User: The target is a globin domain-containing protein from Saprolegniaceae.

Target sequence: MGSKGSRIKGPRTMDSGANDSKYPSTPFRSHGFATPDEVHHYLPANFPIFPTLNSVYMAECIRTWKDICTANTEKMKEYDKQGIILFQDEFFHRLIQRDASIELVFPSIKKRAEVLVSAMSFMLQGTNESSEVTMNRARHLGHMHRSLTKVRPHHFAAYSSTCIEVIMYWLGGESTPNIGEAWSNLIGFHLKYILQAYLYDIVDETEFAQNIVTATTPHN

Starting minibinder: GEEALVRYLYFFIPTATEDEARELARFIIADEAALEGEDDESEEERERDRAGLIELLLRLMEKLLDQ

Predicted structure:
Amino acid sequence: MGSKGSRIKGPRTMDSGANDSKYPSTPFRSHGFATPDEVHHYLPANFPIFPTLNSVYMAECIRTWKDICTANTEKMKEYDKQGIILFQDEFFHRLIQRDASIELVFPSIKKRAEVLVSAMSFMLQGTNESSEVTMNRARHLGHMHRSLTKVRPHHFAAYSSTCIEVIMYWLGGESTPNIGEAWSNLIGFHLKYILQAYLYDIVDETEFAQNIVTATTPHN
Amino acid sequence: GEEALVRYLYFFIPTATEDEARELARFIIADEAALEGEDDESEEERERDRAGLIELLLRLMEKLLDQ
Repeated sequence: MGSKGSRIKGPRTMDSGANDSKYPSTPFRSHGFATPDEVHHYLPANFPIFPTLNSVYMAECIRTWKDICTANTEKMKEYDKQGIILFQDEFFHRLIQRDASIELVFPSIKKRAEVLVSAMSFMLQGTNESSEVTMNRARHLGHMHRSLTKVRPHHFAAYSSTCIEVIMYWLGGESTPNIGEAWSNLIGFHLKYILQAYLYDIVDETEFAQNIVTATTPHN
Repeated sequence: GEEALVRYLYFFIPTATEDEARELARFIIADEAALEGEDDESEEERERDRAGLIELLLRLMEKLLDQ
């Protein structure tokens, strides 16, 4: 009997004060999850099959993202623009060239700016949480994406692949294999668990375009 | 609707309060309404609104990165 389920116990309540997470620590289970094979089908080849999160990877990602945001890389210093603007422009240029249907998903500059900052914020917030908590909130986010009628399963891989490419592009000569490993694990971990929840009972190999979403966005 | 978008943004942006998520939602909804064809707004007004949104997003990101 879980009579203590309503009380928060353990090291997380005593750590850096992150026990007020707005994300539930309990497993997200309302729909079920796609099989490992279904998820693997949508993982880009350059991401680890068994991504891990740890403090070393997280610190590398936070440090390099801060350099990008402040336009503090050697490559970015050649421009007189905010780092986020430089990143957004390169990111969406490449993403749309990869898949023009992205313009239906992100039709406006404001939406493009919002989603990019939101995605980075979501992934980088996990410095003080267990990977189980990160997994659960990534699954919840994947579930929330099922209601977005313009989103298709291949968009997640395209977004994720473009993201790491543009990160490494703006780091330029400052990039290293360790930085690439850190980002591929961070992005891969989130992508894996987003896809687990998103793909459940939604995608069939013979019906990808027909089964992605019904015609109308729920908007709720 | 607005409530669904607020819930989505609140969940998606870890450092956002519910009020900040609602402010973002209103920016997005207004922008989408403008795209659908009520084009009385000047290009300067649209650029000012974009700059305001980016400032809010950068502030939220800075809250995350300064932890």

Every structure and binding effect discussed here is computed, not measured.

What does p.Asp31Ser do to the binder?

Advisor: Asp31, in binder helix 2, hydrogen-bonds to target Ser108 and forms a salt bridge with Lys110. The mutant ranks worse than the starting design. It cannot be placed reliably on the target, but a short, neutral serine presumably forfeits the charge pairing.

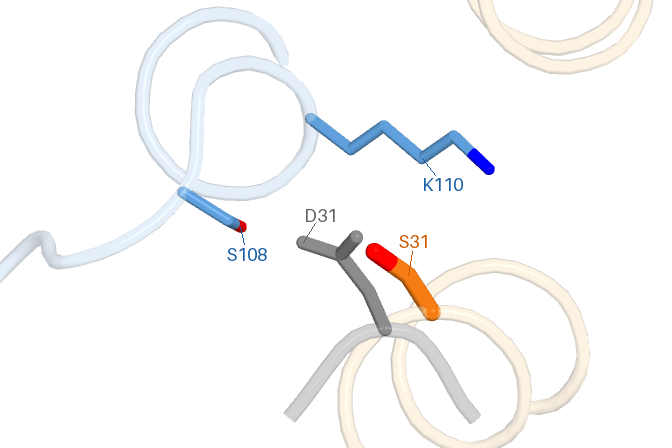
The p.Asp31Ser site, with the old side chain in gray, the new one in orange, and target Ser108 and Lys110 in blue. The close-ups each come from a single predicted structure, whose polar contacts are dashed; the text goes by what most predictions agree on, which may be fewer bonds.

User: What about p.Pro14Ser/p.Leu58Ala?

Advisor: The binder's loop residue Pro14 lies against target Tyr23, Ser121, Phe122 and Gln125, and its backbone hydrogen-bonds to Lys22. Leu58, in binder helix 3, touches target Ile84. Predicted affinity decreases, and the binding geometry is uncertain. A looser loop or lost hydrophobic contact could be responsible, but the two effects cannot be separated.

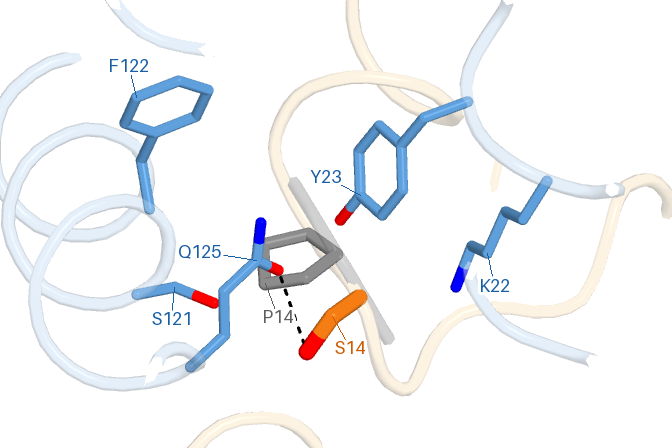
The p.Pro14Ser site with target Lys22, Tyr23, Ser121, Phe122 and Gln125.

User: And p.Asp31Glu?

Advisor: This keeps the charge that pairs with target Lys110 but lengthens the side chain bonded to Ser108. It is expected to hurt, and no dependable pose emerges. Since serine also ranks worse, both length and charge may matter here.

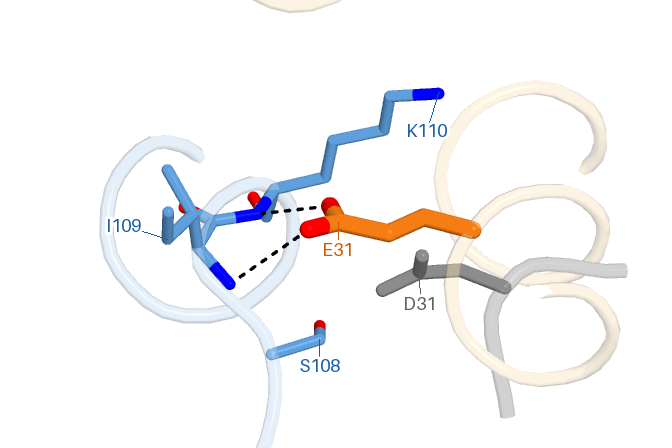
The p.Asp31Glu substitution beside target Ser108, Ile109 and Lys110.

User: How does p.Phe11Asp fare?

Advisor: Phe11, in binder helix 1, nestles among target Tyr23, Phe122, Arg137, His140, Leu141 and Met144, with a backbone hydrogen bond to Tyr23. Predicted affinity decreases sharply. The new contacts are unresolved, but a small carboxylate is probably a poor replacement for a ring covering so much nonpolar surface.

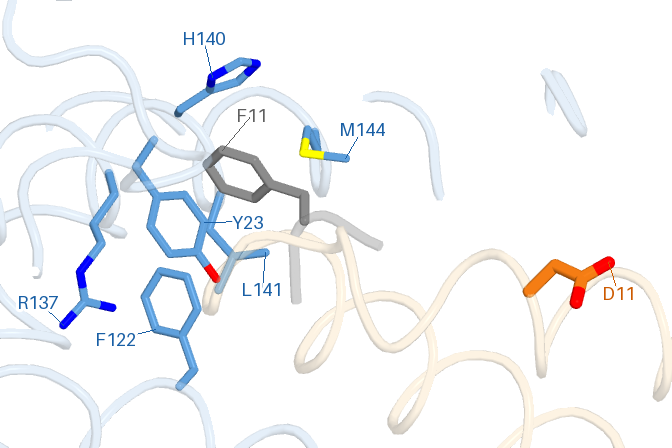
The p.Phe11Asp mutant laid onto the earlier pose, among target Tyr23, Phe122, Arg137, His140, Leu141 and Met144.

User: What happens with p.Asp66Gln?

Advisor: Asp66, near the end of binder helix 3, has no lasting contact with the target. The mutant ranks about the same, so the starting design remains the incumbent. Glutamine finds no steady partner either, which may explain the indifference, although the salt bridge from binder Asp49 to target Lys110 drops out.

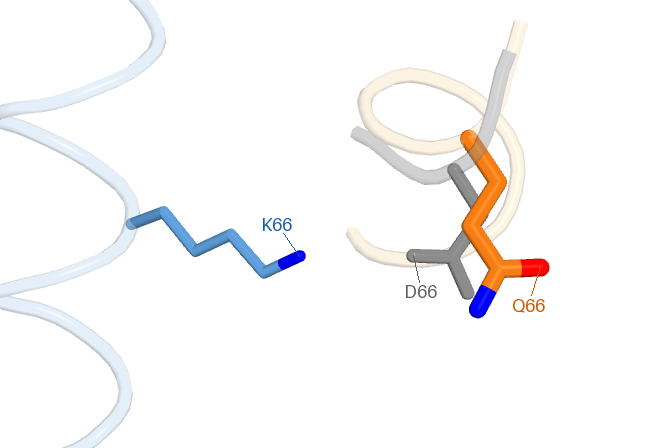
The p.Asp66Gln site with target Lys66.

User: And p.Phe12Val?

Advisor: Phe12, in binder helix 1, contacts target Ser118, Ala119, Phe122 and Leu141. Predicted affinity increases, and this mutant becomes the incumbent. Valine keeps only Ser118 and Phe122. Elsewhere, binder Ile28 reaches target Lys110, while binder Tyr8 leaves target His145. A smaller hydrophobic side chain may let the binder settle more comfortably, even though it touches less.

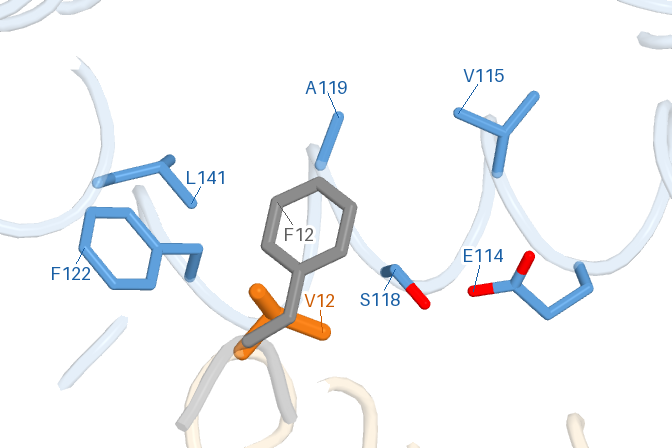
The p.Phe12Val substitution near target Ser118, Ala119, Phe122 and Leu141.

User: What does p.Phe11Glu do?

Advisor: Binder Phe11 still fills the patch around target Phe122, Leu141 and Met144. This mutant ranks far worse. Glutamate hydrogen-bonds to target His140 and touches Met144, but gives up the rest. As with aspartate, the likely cost is lost nonpolar packing, which a new hydrogen bond does not repay.

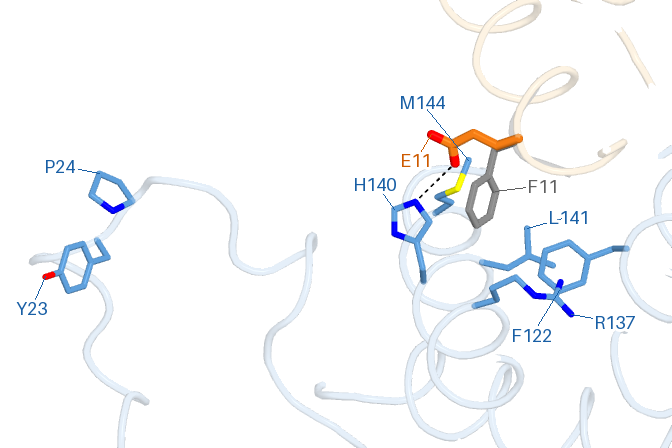
The p.Phe11Glu site with target Tyr23, Phe122, Arg137, His140, Leu141 and Met144.

User: How about p.Asp49Trp?

Advisor: In the incumbent, Asp49 of helix 3 forms a salt bridge with target Lys110. The substitution is expected to hurt badly. Tryptophan only grazes that lysine, and binder Ile28 loses contact with it too. This suggests that a complementary charge serves better here than bulk.

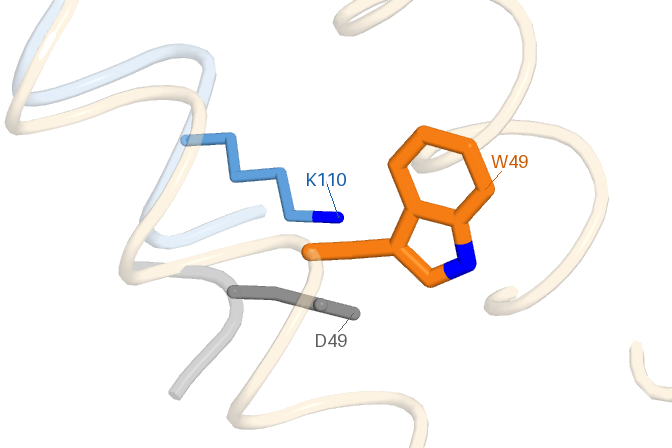
The p.Asp49Trp substitution beside target Lys110.

User: And p.Leu64Trp?

Advisor: Leu64, in binder helix 3, rests on target Ser121, Leu124 and Gln125. Predicted affinity decreases. Tryptophan keeps target Leu124 and reaches Ile62 but leaves Ser121 and Gln125, while binder Leu65 loses target Trp65. The large ring may disturb how this end of the helix sits.

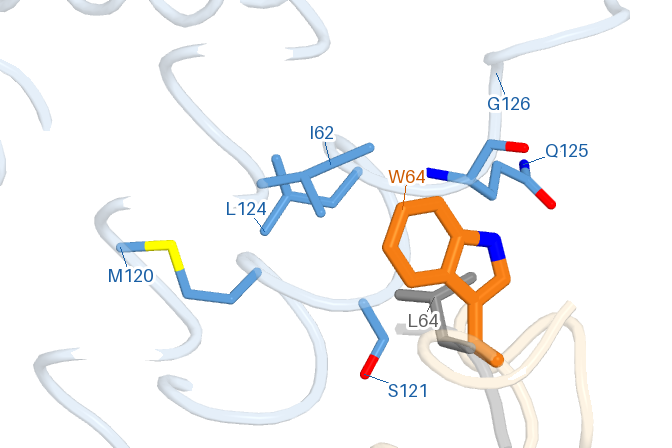
The p.Leu64Trp site with target Ile62, Ser121, Leu124 and Gln125.

User: What comes of p.Ala16Gly/p.Phe27Tyr?

Advisor: The backbone of binder loop residue Ala16 hydrogen-bonds to target Lys22, and Phe27, in binder helix 2, just brushes target Lys110. Predicted affinity is essentially unchanged, and neither substitution is kept. Gly16 now only skims Lys22, and Tyr27 stays marginal at Lys110. Both positions seem peripheral, though opposing effects could cancel.

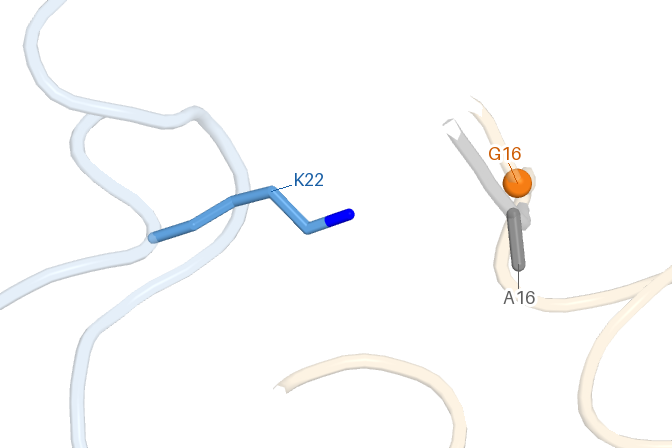
The p.Ala16Gly substitution near target Lys22.

User: And p.Phe11Trp/p.Asp31His?

Advisor: Binder Phe11 occupies the patch around target Phe122 and Met144, while binder Asp31 hydrogen-bonds to target Ser108 and leans on Lys110. The pair ranks far worse, with no trustworthy placement. Tryptophan may be too large, and histidine removes a negative charge near a lysine, but neither can be blamed individually.

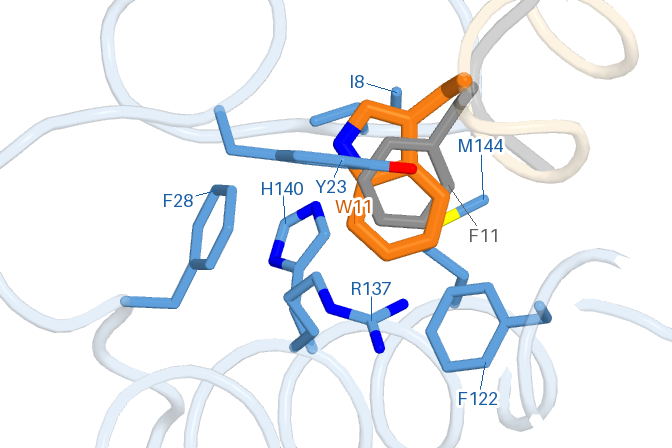
The p.Phe11Trp site with target Tyr23, Phe122, Arg137, His140 and Met144.

User: What about p.Leu9Tyr?

Advisor: Leu9, in binder helix 1, lies against target Glu114. Predicted affinity increases greatly, so Tyr9 joins Val12 in the incumbent. Tyrosine preserves the packing and adds a hydrogen bond to Glu114, plausibly suiting an acidic neighbor better than leucine does. The gain comes despite binder Val12, Pro14 and Ile28 losing contact with target Ser118, Ser121 and Lys110, respectively.

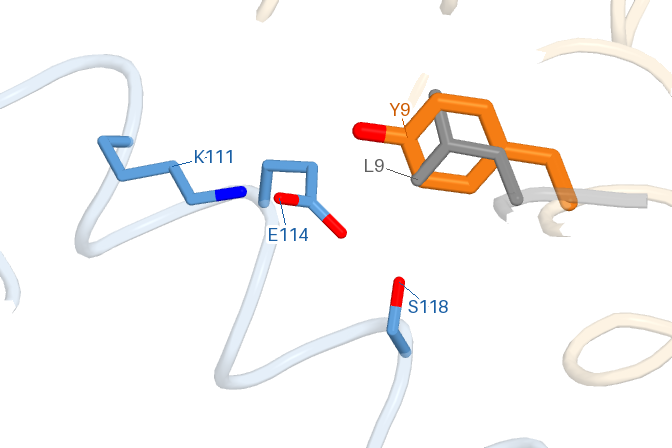
The p.Leu9Tyr substitution with target Lys111, Glu114 and Ser118.

User: How does p.Leu65Glu compare?

Advisor: Leu65, late in binder helix 3, touches target Trp65, Lys66 and Cys69. The mutant ranks worse. Glutamate retains only Lys66, and the pose shifts. Binder Tyr10 and Phe11 gain backbone hydrogen bonds to target Lys22 and Tyr23, but binder Leu64 leaves target Ser121, and a salt bridge from binder Asp66 to target Lys66 breaks. Despite the nearby lysine, this spot appears to prefer a hydrophobic side chain.

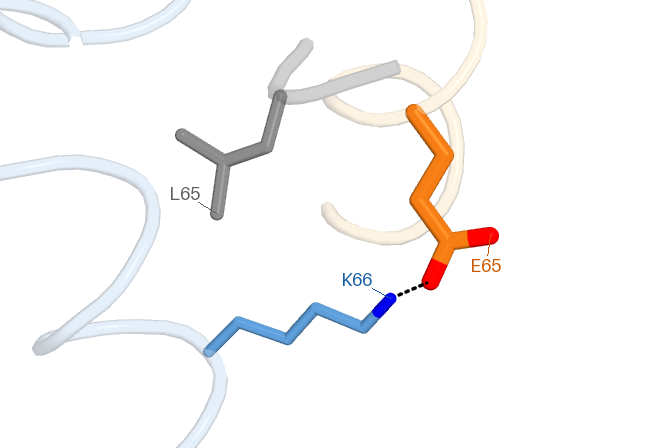
The p.Leu65Glu site with target Lys66, the old binder laid onto the new pose.

User: And p.Arg50Tyr/p.Leu58Asn?

Advisor: Both sit in binder helix 3, where Arg50 touches target Ile109 and Leu58 touches target Ile84. Together they are expected to help, and both enter the incumbent. Tyr50 keeps Ile109 and hydrogen-bonds to target Gln88, while Asn58 trades its packing for a hydrogen bond to target Gln82. Binder Asp49 regains its salt bridge with target Lys110, and binder Met61 reaches target Trp65. Pairing with the glutamines may explain the gain, though neither substitution can be credited alone.

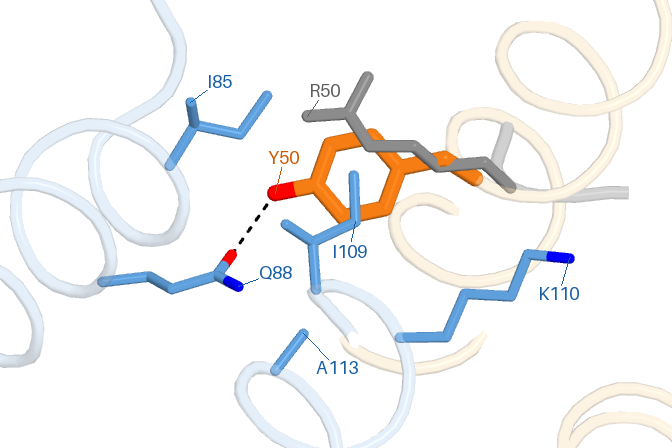
The p.Arg50Tyr substitution among target Ile85, Gln88, Ile109, Lys110 and Ala113.

User: What does p.Phe11His do?

Advisor: In this incumbent, Phe11 contacts target Phe122, Arg137, His140, Leu141 and Met144. Predicted affinity decreases. Histidine holds on to His140 alone, suggesting that a smaller, more polar ring cannot cover the patch.

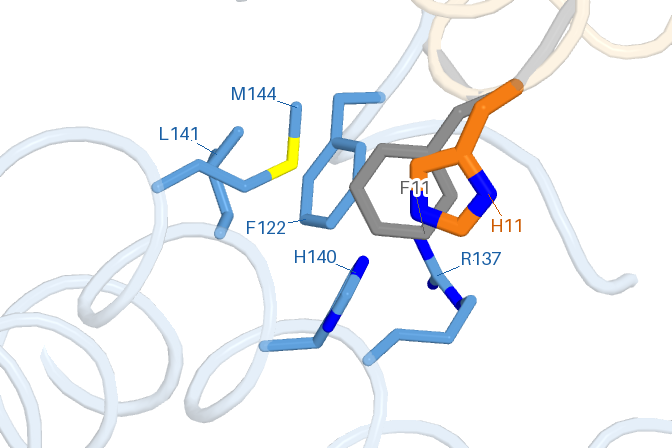
The p.Phe11His site with target Phe122, Arg137, His140, Leu141 and Met144.

User: And p.Ile54Val?

Advisor: Ile54, in binder helix 3, sits against target Ile85. The ranking hardly moves, and the incumbent stays. Valine maintains that contact, so the extra carbon seems dispensable.

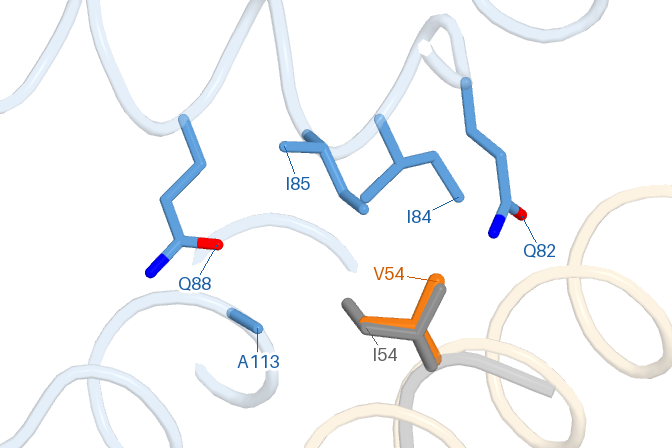
The p.Ile54Val substitution near target Gln82, Ile84, Ile85, Gln88 and Ala113.

User: Which design ranks best overall?

Advisor: The one carrying p.Leu9Tyr/p.Phe12Val/p.Arg50Tyr/p.Leu58Asn. It ranks far better than the start, and its interface is predicted with confidence.

Its sequence: GEEALVRYYYFVIPTATEDEARELARFIIADEAALEGEDDESEEERERDYAGLIELLNRLMEKLLDQ

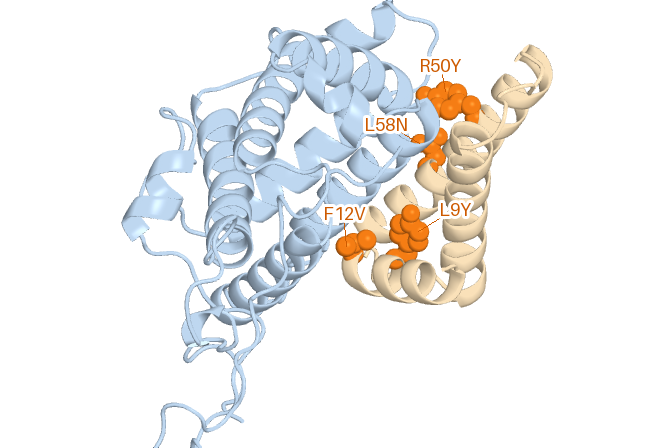
The whole final complex, with the target in pale blue, the binder in pale orange, and side chains that differ from the start as orange spheres.

User: What does this target want from a binder?

Advisor: In helix 1, the predictions favor phenylalanine at binder position 11, against target Phe122, Leu141 and Met144, with the smaller valine beside it at 12. They also favor tyrosine at 9 against target Glu114, although its hydrogen bond is absent from the final model and may not be the whole explanation.

Around target Ser108 and Lys110, they favor aspartates at binder positions 31 and 49. Along helix 3, they prefer leucines at 64 and 65, accept isoleucine or valine at 54, and favor Tyr50 and Asn58 together, facing target Gln88 and Gln82. Binder Leu57 and Met61 cover target Val117, though no mutant tests them.

The changes to avoid, on these predictions, are acidic or polar residues at binder position 11, serine or glutamate at 31, tryptophan at 49 or 64, and glutamate at 65.